The target was an Rrf2 family transcriptional regulator from Bacillota.

Target sequence: MIITRETDYATRILRSLTDMQLKNIREISDDQLIPRQFAYKISKKMEKAGYIEIVRGAQGGCRLIRDLHDITLMDLITVMDRENMVSSCLESGYFCPYRKRQYDGCSVHNSLCQIQHKLTEYFSTFTLYDMMFNHADSFEMK

Starting minibinder sequence: GEEARVKNILETKDPFFGLNNYFHHIAAQKGTLDPKLHKELRAIRKKGKLSPAEKKAVADLYAKIALADPKLRPYYPVFKRVQAVIHKQ

Backbone model:
């Protein structure tokens, strides 16, 4: 499971919209240093998910229509990348010949399911508000 | 400006969401959000969906903070105008 470039760009777009100004995709792309094609693609996904509204016309643009306390990091990951699993064997429609040959299943697959469940739970404890506005203690990775 | 921002917030289905997002945006930009206040606001929010009464109370708190803090005072008119609409809901 990985925070993709699209998820990262999505957080930038949503953060930029918290000032509650109506902004077109070009403005967001330029201001947030997001490649134009990614900005359009991500905006469409967020519009479909109901996170933003895209107002058409010369005076139009994007606006935030959700409370960031009500969107989790896991919610955003799911909107941006439906099959973001820790392993391919957890993806829907995956066929594993090795697991098929095991009498009572695959212990590695079972362990990966447990890991995936814990990761999903943990990512669901972070709201986008927490990520954008939290004054938690500083943390540096070495 | 102020007029466009108020219009943008009020055109959403629930003006409280826009007010909430905007308050935290401005507070973070101005570096004025006290960690204790941040913790109190998170505690209010962690119990899930806010009742209409709770939304009114939070909107009142945002307006009071915006009026009291000189760094936030220029944005008080936005909070006051949206607060008035939320009270009518």
């Amino acid at each position: 499971m990985i925070i993709t470039r699209e998820t990262d760009y999505a957080t930038r777009i949503l953060r930029s919209l918290t000032d509650m100004q109506l902004k077109n995709i070009r403005e967001i792309s330029d201001d947030q240093l997001i490649p134009r094609q990614f900005a359009y693609k991500i905006s469409k996904k967020m519009e479909k998910a109901g996170y933003i509204e895209i107002v058409r016309g010369a005076q139009g643009g994007c606006r935030l229509i959700r409370d960031l306390h009500d969107i989790t990091l896991m919610d955003l990951i799911t909107v941006m990348d439906r099959e973001n699993m820790v392993s391919s064997c957890l993806e829907s429609g995956y066929f594993c010949p090795y697991r098929k040959r095991q009498y009572d299943g695959c212990s590695v697959h079972n362990s990966l399911c447990q890991i995936q469940h814990k990761l999903t739970e943990y990512f669901s404890t972070f709201t986008l508000y927490d990520m954008m506005f939290n004054h938690a203690d500083s943390f540096e990775m070495k | 400006g102020e007029e466009a921002r108020v219009k943008n917030i009020l055109e959403t289905k629930d003006p409280f969401f826009g007010l909430n997002n905007y308050f935290h945006h401005i507070a973070a930009q101005k570096g004025t959000l006290d960690p204790k206040l941040h913790k109190e606001l998170r505690a209010i929010r962690k119990k899930g969906k806010l009742s209409p009464a709770e939304k009114k109370a939070v909107a009142d708190l945002y307006a009071k903070i915006a009026l009291a803090d000189p760094k936030l005072r220029p944005y008080y008119p936005v909070f006051k105008r949206v607060q008035a609409v939320i009270h009518k809901q």

All structures and outcomes here were computed, and none was checked by experiment.

## Trial 1: R5Q+L33G

With R5Q+L33G, the modelled interface deteriorated sharply from the starting design. The binder's Arg5, in helix 1, had hydrogen-bonded to the backbone of target Asp19 and packed against Met20 and Gln21, while its loop residue Leu33 lay against target His135. The variant could not be placed reliably on the target, and neither substitution could be blamed individually.

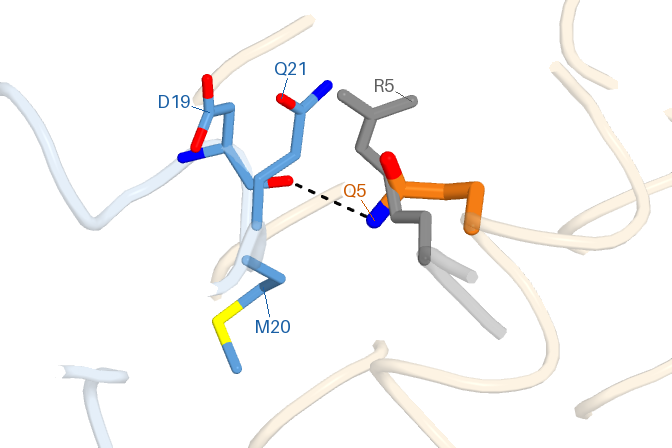
R5Q near target Asp19, Met20 and Gln21, with the old side chain gray, the new one orange and target residues blue. Each close-up shows one of several predicted models, with close polar atoms joined by dashes; the text goes by what most predictions agree on, which may be fewer bonds.

## Trial 2: F17V

F17V was predicted to be advantageous and was carried forward. In binder helix 2, valine packed against target Arg66 and Asp67, as phenylalanine had. A compact side chain may fit this polar loop more easily, though the contacts did not explain the gain: elsewhere, binder Arg42 even lost its salt bridge to target Asp130.

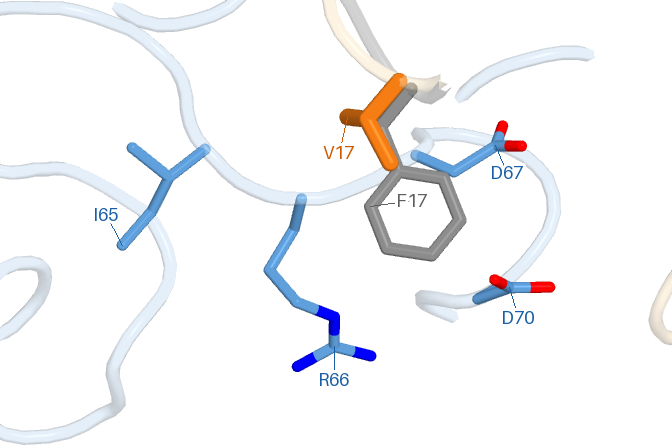
F17V with target Ile65, Arg66, Asp67 and Asp70.

## Trial 3: L41I

L41I left predicted affinity about level with the best design so far and was not kept. Neither side chain at this position in binder helix 3 made lasting contact with the target, so exchanging similar hydrophobic residues probably mattered little.

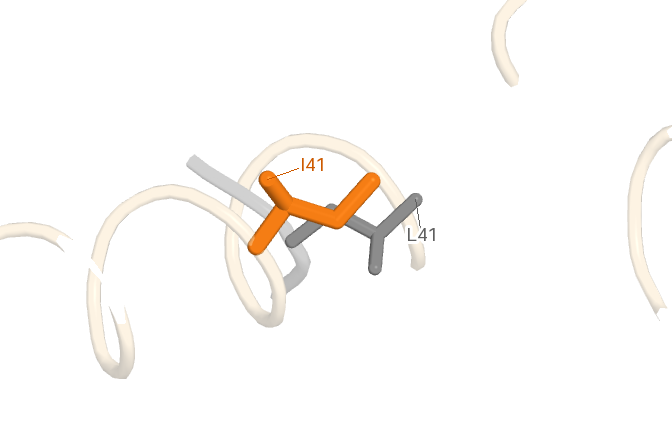
L41I, with no target residue close enough to draw.

## Trial 4: E11F+A28R

Predicted affinity fell steeply with E11F+A28R, and the pair was dropped. In binder helix 1, Phe11 replaced a salt bridge to target Arg63 with packing alone. In helix 2, Ala28 had simply rested on target Phe133, whereas arginine also reached His135, hydrogen-bonding to it and to the backbones of Met132 and Phe133. The added contacts did not account for the decline, which could have come from either larger side chain.

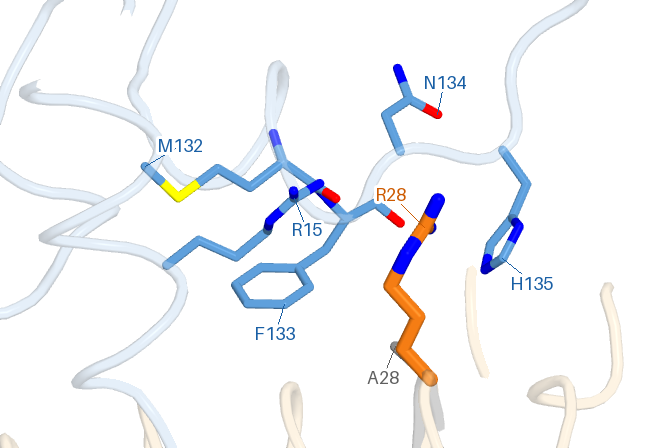
A28R with target Arg15, Met132, Phe133, Asn134 and His135.

## Trial 5: E11A

E11A was predicted to be tolerated, but brought no advance and was not retained. Alanine gave up the salt bridge to target Arg63 while still touching that residue, and the binder's Thr12 now packed there too. The charge pair therefore seemed dispensable, making its loss an unlikely sole cause of the result in trial 4.

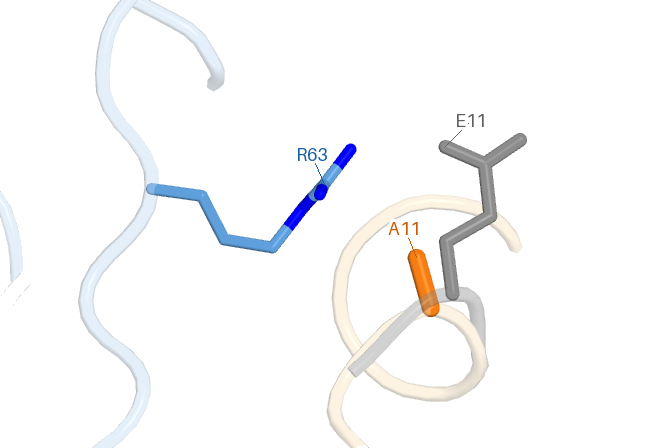
E11A with target Arg63.

## Trial 6: R42F

R42F was predicted to be severely damaging and was discarded. In the best design so far, Arg42 of binder helix 3 only grazed target Tyr129, Asn134 and Asp137, yet the phenylalanine variant had no reliable bound arrangement. Those light contacts did not explain so large an effect. Arg42 had paired with target Asp130 in the starting design, so this acidic neighbourhood may suit a flexible cation better than an aromatic ring.

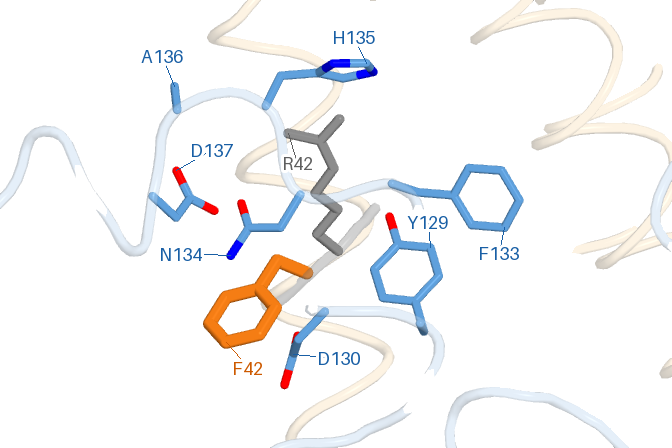
R42F, laid onto the earlier design's pose, with target Tyr129, Asp130 and Phe133 through Asp137.

## Trial 7: V17F+R45K

Under V17F+R45K the modelled interface deteriorated greatly, so neither substitution was kept. The binder's restored Phe17 touched target Arg66 and Asp67, like valine, but undid the change favored in trial 2. Binder Arg45, in a loop, had formed a salt bridge with target Asp67 and a hydrogen bond with His69; lysine only packed on His69. Positive charge without arginine's broad guanidinium group may have been insufficient, although lysine's share of the decline was not isolated.

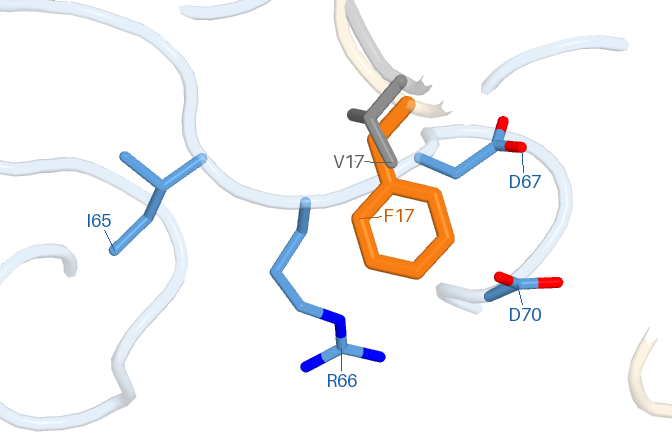
V17F with target Ile65, Arg66, Asp67 and Asp70.

## Trial 8: T12V+V58I

T12V+V58I raised predicted affinity, and this variant became the best design so far. The binder's loop residue Thr12 had only brushed target Arg63, Leu64 and Ile65, whereas valine packed against Arg63 and Ile65. Replacing a hydroxyl with a methyl plausibly suited that greasy surface, and binder Arg42 also regained its salt bridge to target Asp130. Position 58, in helix 4, had no steady target contact before or after, but an indirect contribution could not be excluded.

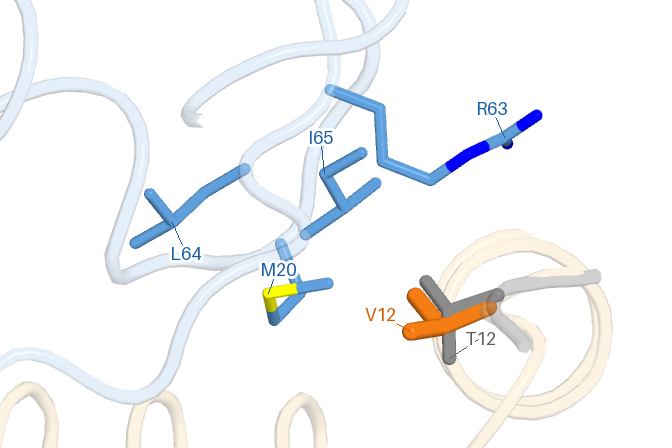
T12V with target Met20, Arg63, Leu64 and Ile65.

## Trial 9: H24Y

H24Y was expected neither to help nor to hurt, and histidine stayed. In binder helix 2, His24 had hydrogen-bonded to target Tyr129 and packed against Tyr129 and Phe133. Tyrosine lost the hydrogen bond and lay against His69 and Tyr129, suggesting that either ring could serve on this aromatic patch.

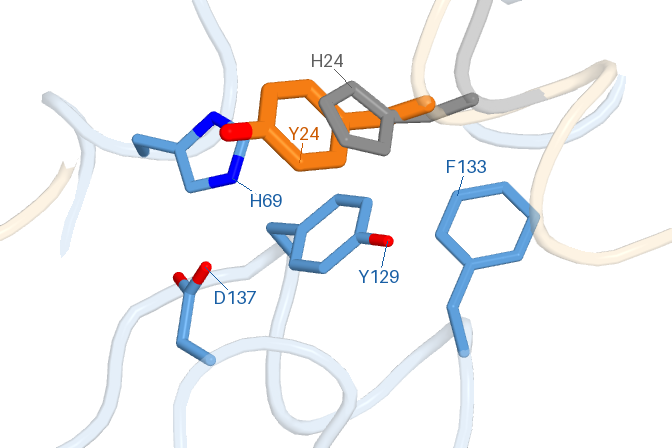
H24Y with target His69, Tyr129, Phe133 and Asp137.

## Trial 10: R5L

The modelled interface held steady with R5L, which was not adopted. Leucine lost the binder's hydrogen bond to the backbone of target Asp19 but still packed on Met20. Nonpolar contact with the methionine appeared sufficient. Losing arginine was thus unlikely to explain trial 1 by itself, leaving glutamine, Gly33 or their combination as suspects.

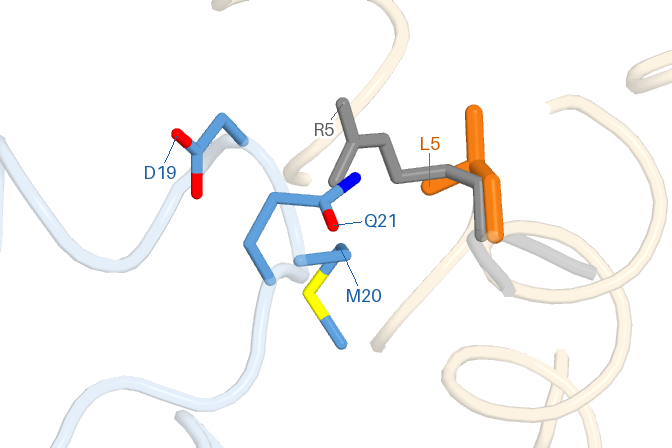
R5L with target Asp19, Met20 and Gln21.

## Trial 11: N8F

N8F was expected to hurt badly and was rejected. Asn8, in binder helix 1, had hydrogen-bonded to target Arg63 and the backbone of Met20. Phenylalanine spread across target Met20, Gln21, Leu22 and Arg63 but could form neither bond, and binder Val12 lost touch with target Ile65. The broader packing apparently could not replace a small amide linking separate stretches of the target.

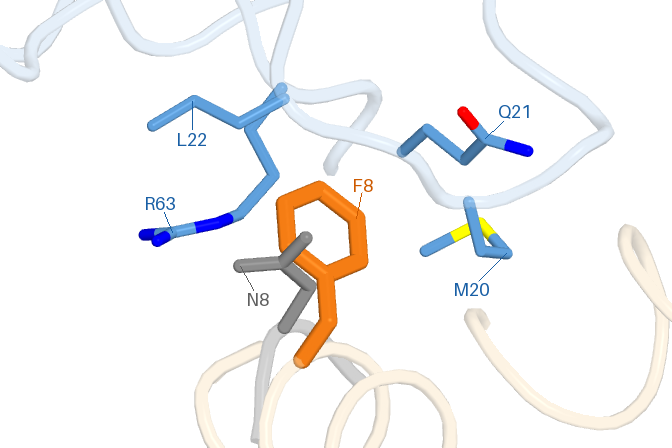
N8F with target Met20, Gln21, Leu22 and Arg63.

## Trial 12: R45S

Predicted affinity fell with R45S, so arginine remained. The binder's Arg45 had formed salt bridges with target Asp67 and Asp70 and packed on His69, while serine scarcely reached His69 or Asp70. Together with lysine's lost bonds in trial 7, this suggested that the acidic patch favored arginine's combination of reach, charge and hydrogen bonding.

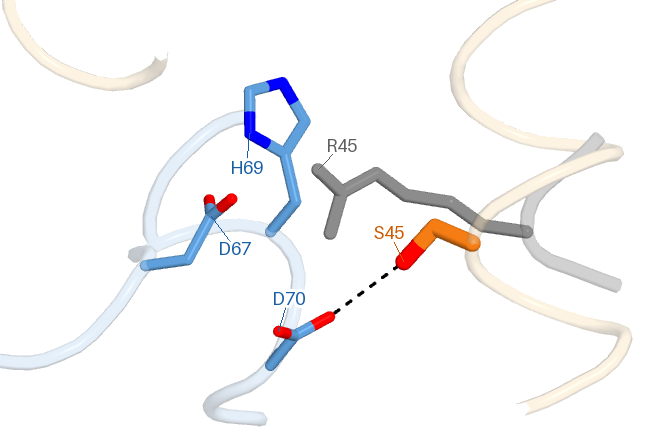
R45S with target Asp67, His69 and Asp70.

## Trial 13: H25W

H25W was predicted to be tolerated without benefit and was left out. Tryptophan, in binder helix 2, preserved the packing on target Thr18 and Asp19 but lost histidine's hydrogen bonds to Arg15 and Thr18. Either those bonds contributed little or the larger ring made up for them.

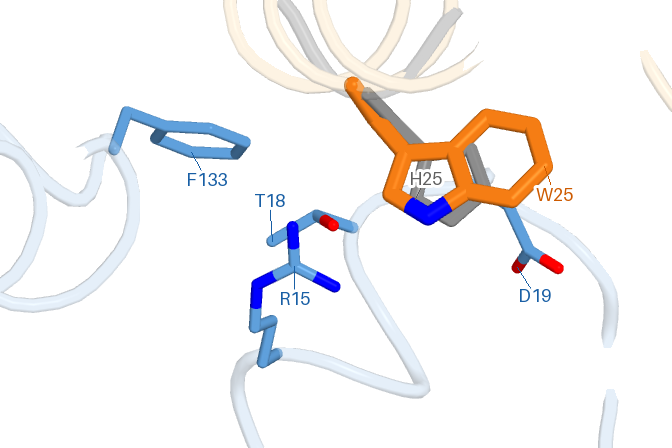
H25W with target Arg15, Thr18, Asp19 and Phe133.

## Trial 14: N20S

The modelled interface improved with N20S, which was carried forward. Asn20, in binder helix 2, had hydrogen-bonded to target Asp67 and His69; serine kept only the bond to Asp67. Meanwhile, binder Asn21 gained a hydrogen bond to the backbone of target Leu68, and binder Arg42 packed on target Tyr129. The shorter side chain may have let the helix settle better, but other contacts were lost and the Leu68 bond had also appeared in variants with no gain, so the cause was uncertain.

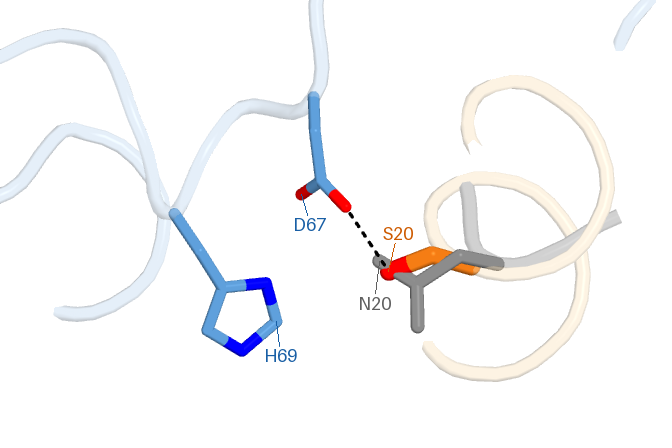
N20S with target Asp67 and His69.

## Trial 15: A27I

A27I made no appreciable difference to predicted affinity and was not kept. Neither alanine nor isoleucine at this position in binder helix 2 engaged the target consistently, so the extra hydrophobic bulk presumably found no partner.

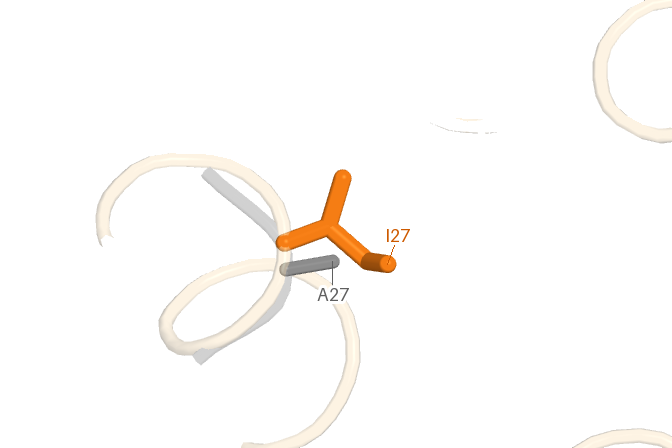
A27I, with no target residue near enough to show.

## Trial 16: G18A+T32S

G18A+T32S left the modelled interface about as good as before and was not adopted. In binder helix 2, Ala18 packed on target Met20, which glycine had only skimmed. Loop position 32 made no steady target contact with either side chain. Any benefit from the new methyl may have been offset elsewhere, as binder Arg42 traded its salt bridge with target Asp130 for a hydrogen bond to Asn134.

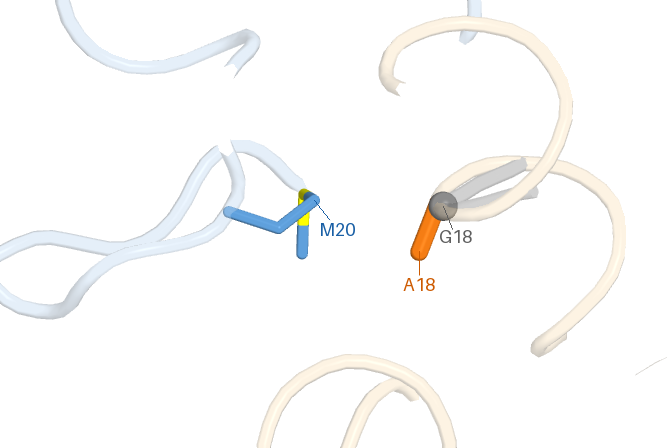
G18A with target Met20.

## Final design

The best design overall came from trial 14 and carried T12V+F17V+N20S+V58I. Its interface was modelled with confidence and was predicted to be far better than the starting one.

Final sequence: GEEARVKNILEVKDPFVGLSNYFHHIAAQKGTLDPKLHKELRAIRKKGKLSPAEKKAIADLYAKIALADPKLRPYYPVFKRVQAVIHKQ

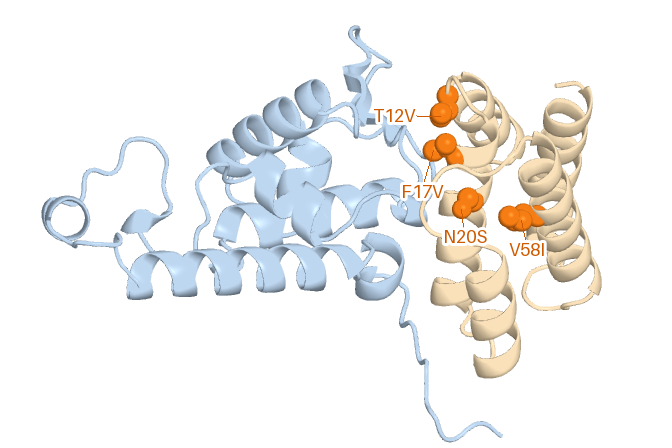
The final complex, with the target pale blue, the binder pale orange and side chains that differ from the start as orange spheres.

## What the target wants

The predictions favored compact side chains along the target's Arg63 to His69 stretch: valine at binder position 17, serine at 20 to bond with Asp67, and probably valine at 12 against Ile65. They also favored keeping binder Asn8, which linked target Arg63 to the Met20 backbone, and binder Arg42 and Arg45, which faced target Asp130 and Asp67 respectively. Binder Asn21, Ile9 and His38 contacted the target's Arg66 and Leu68 backbones, Met20 and Tyr129 respectively, but were never varied.

Other binder positions were more forgiving in the models: 5 accepted leucine against target Met20, 11 did not need its charge, and 24 and 25 accepted larger rings. The predictions argued against phenylalanine at 8, 17 or 42 and against shortening Arg45 to serine. R5Q+L33G, E11F+A28R and V17F+R45K were all strongly disfavored as pairs. Extra contacts alone did not reliably raise predicted affinity.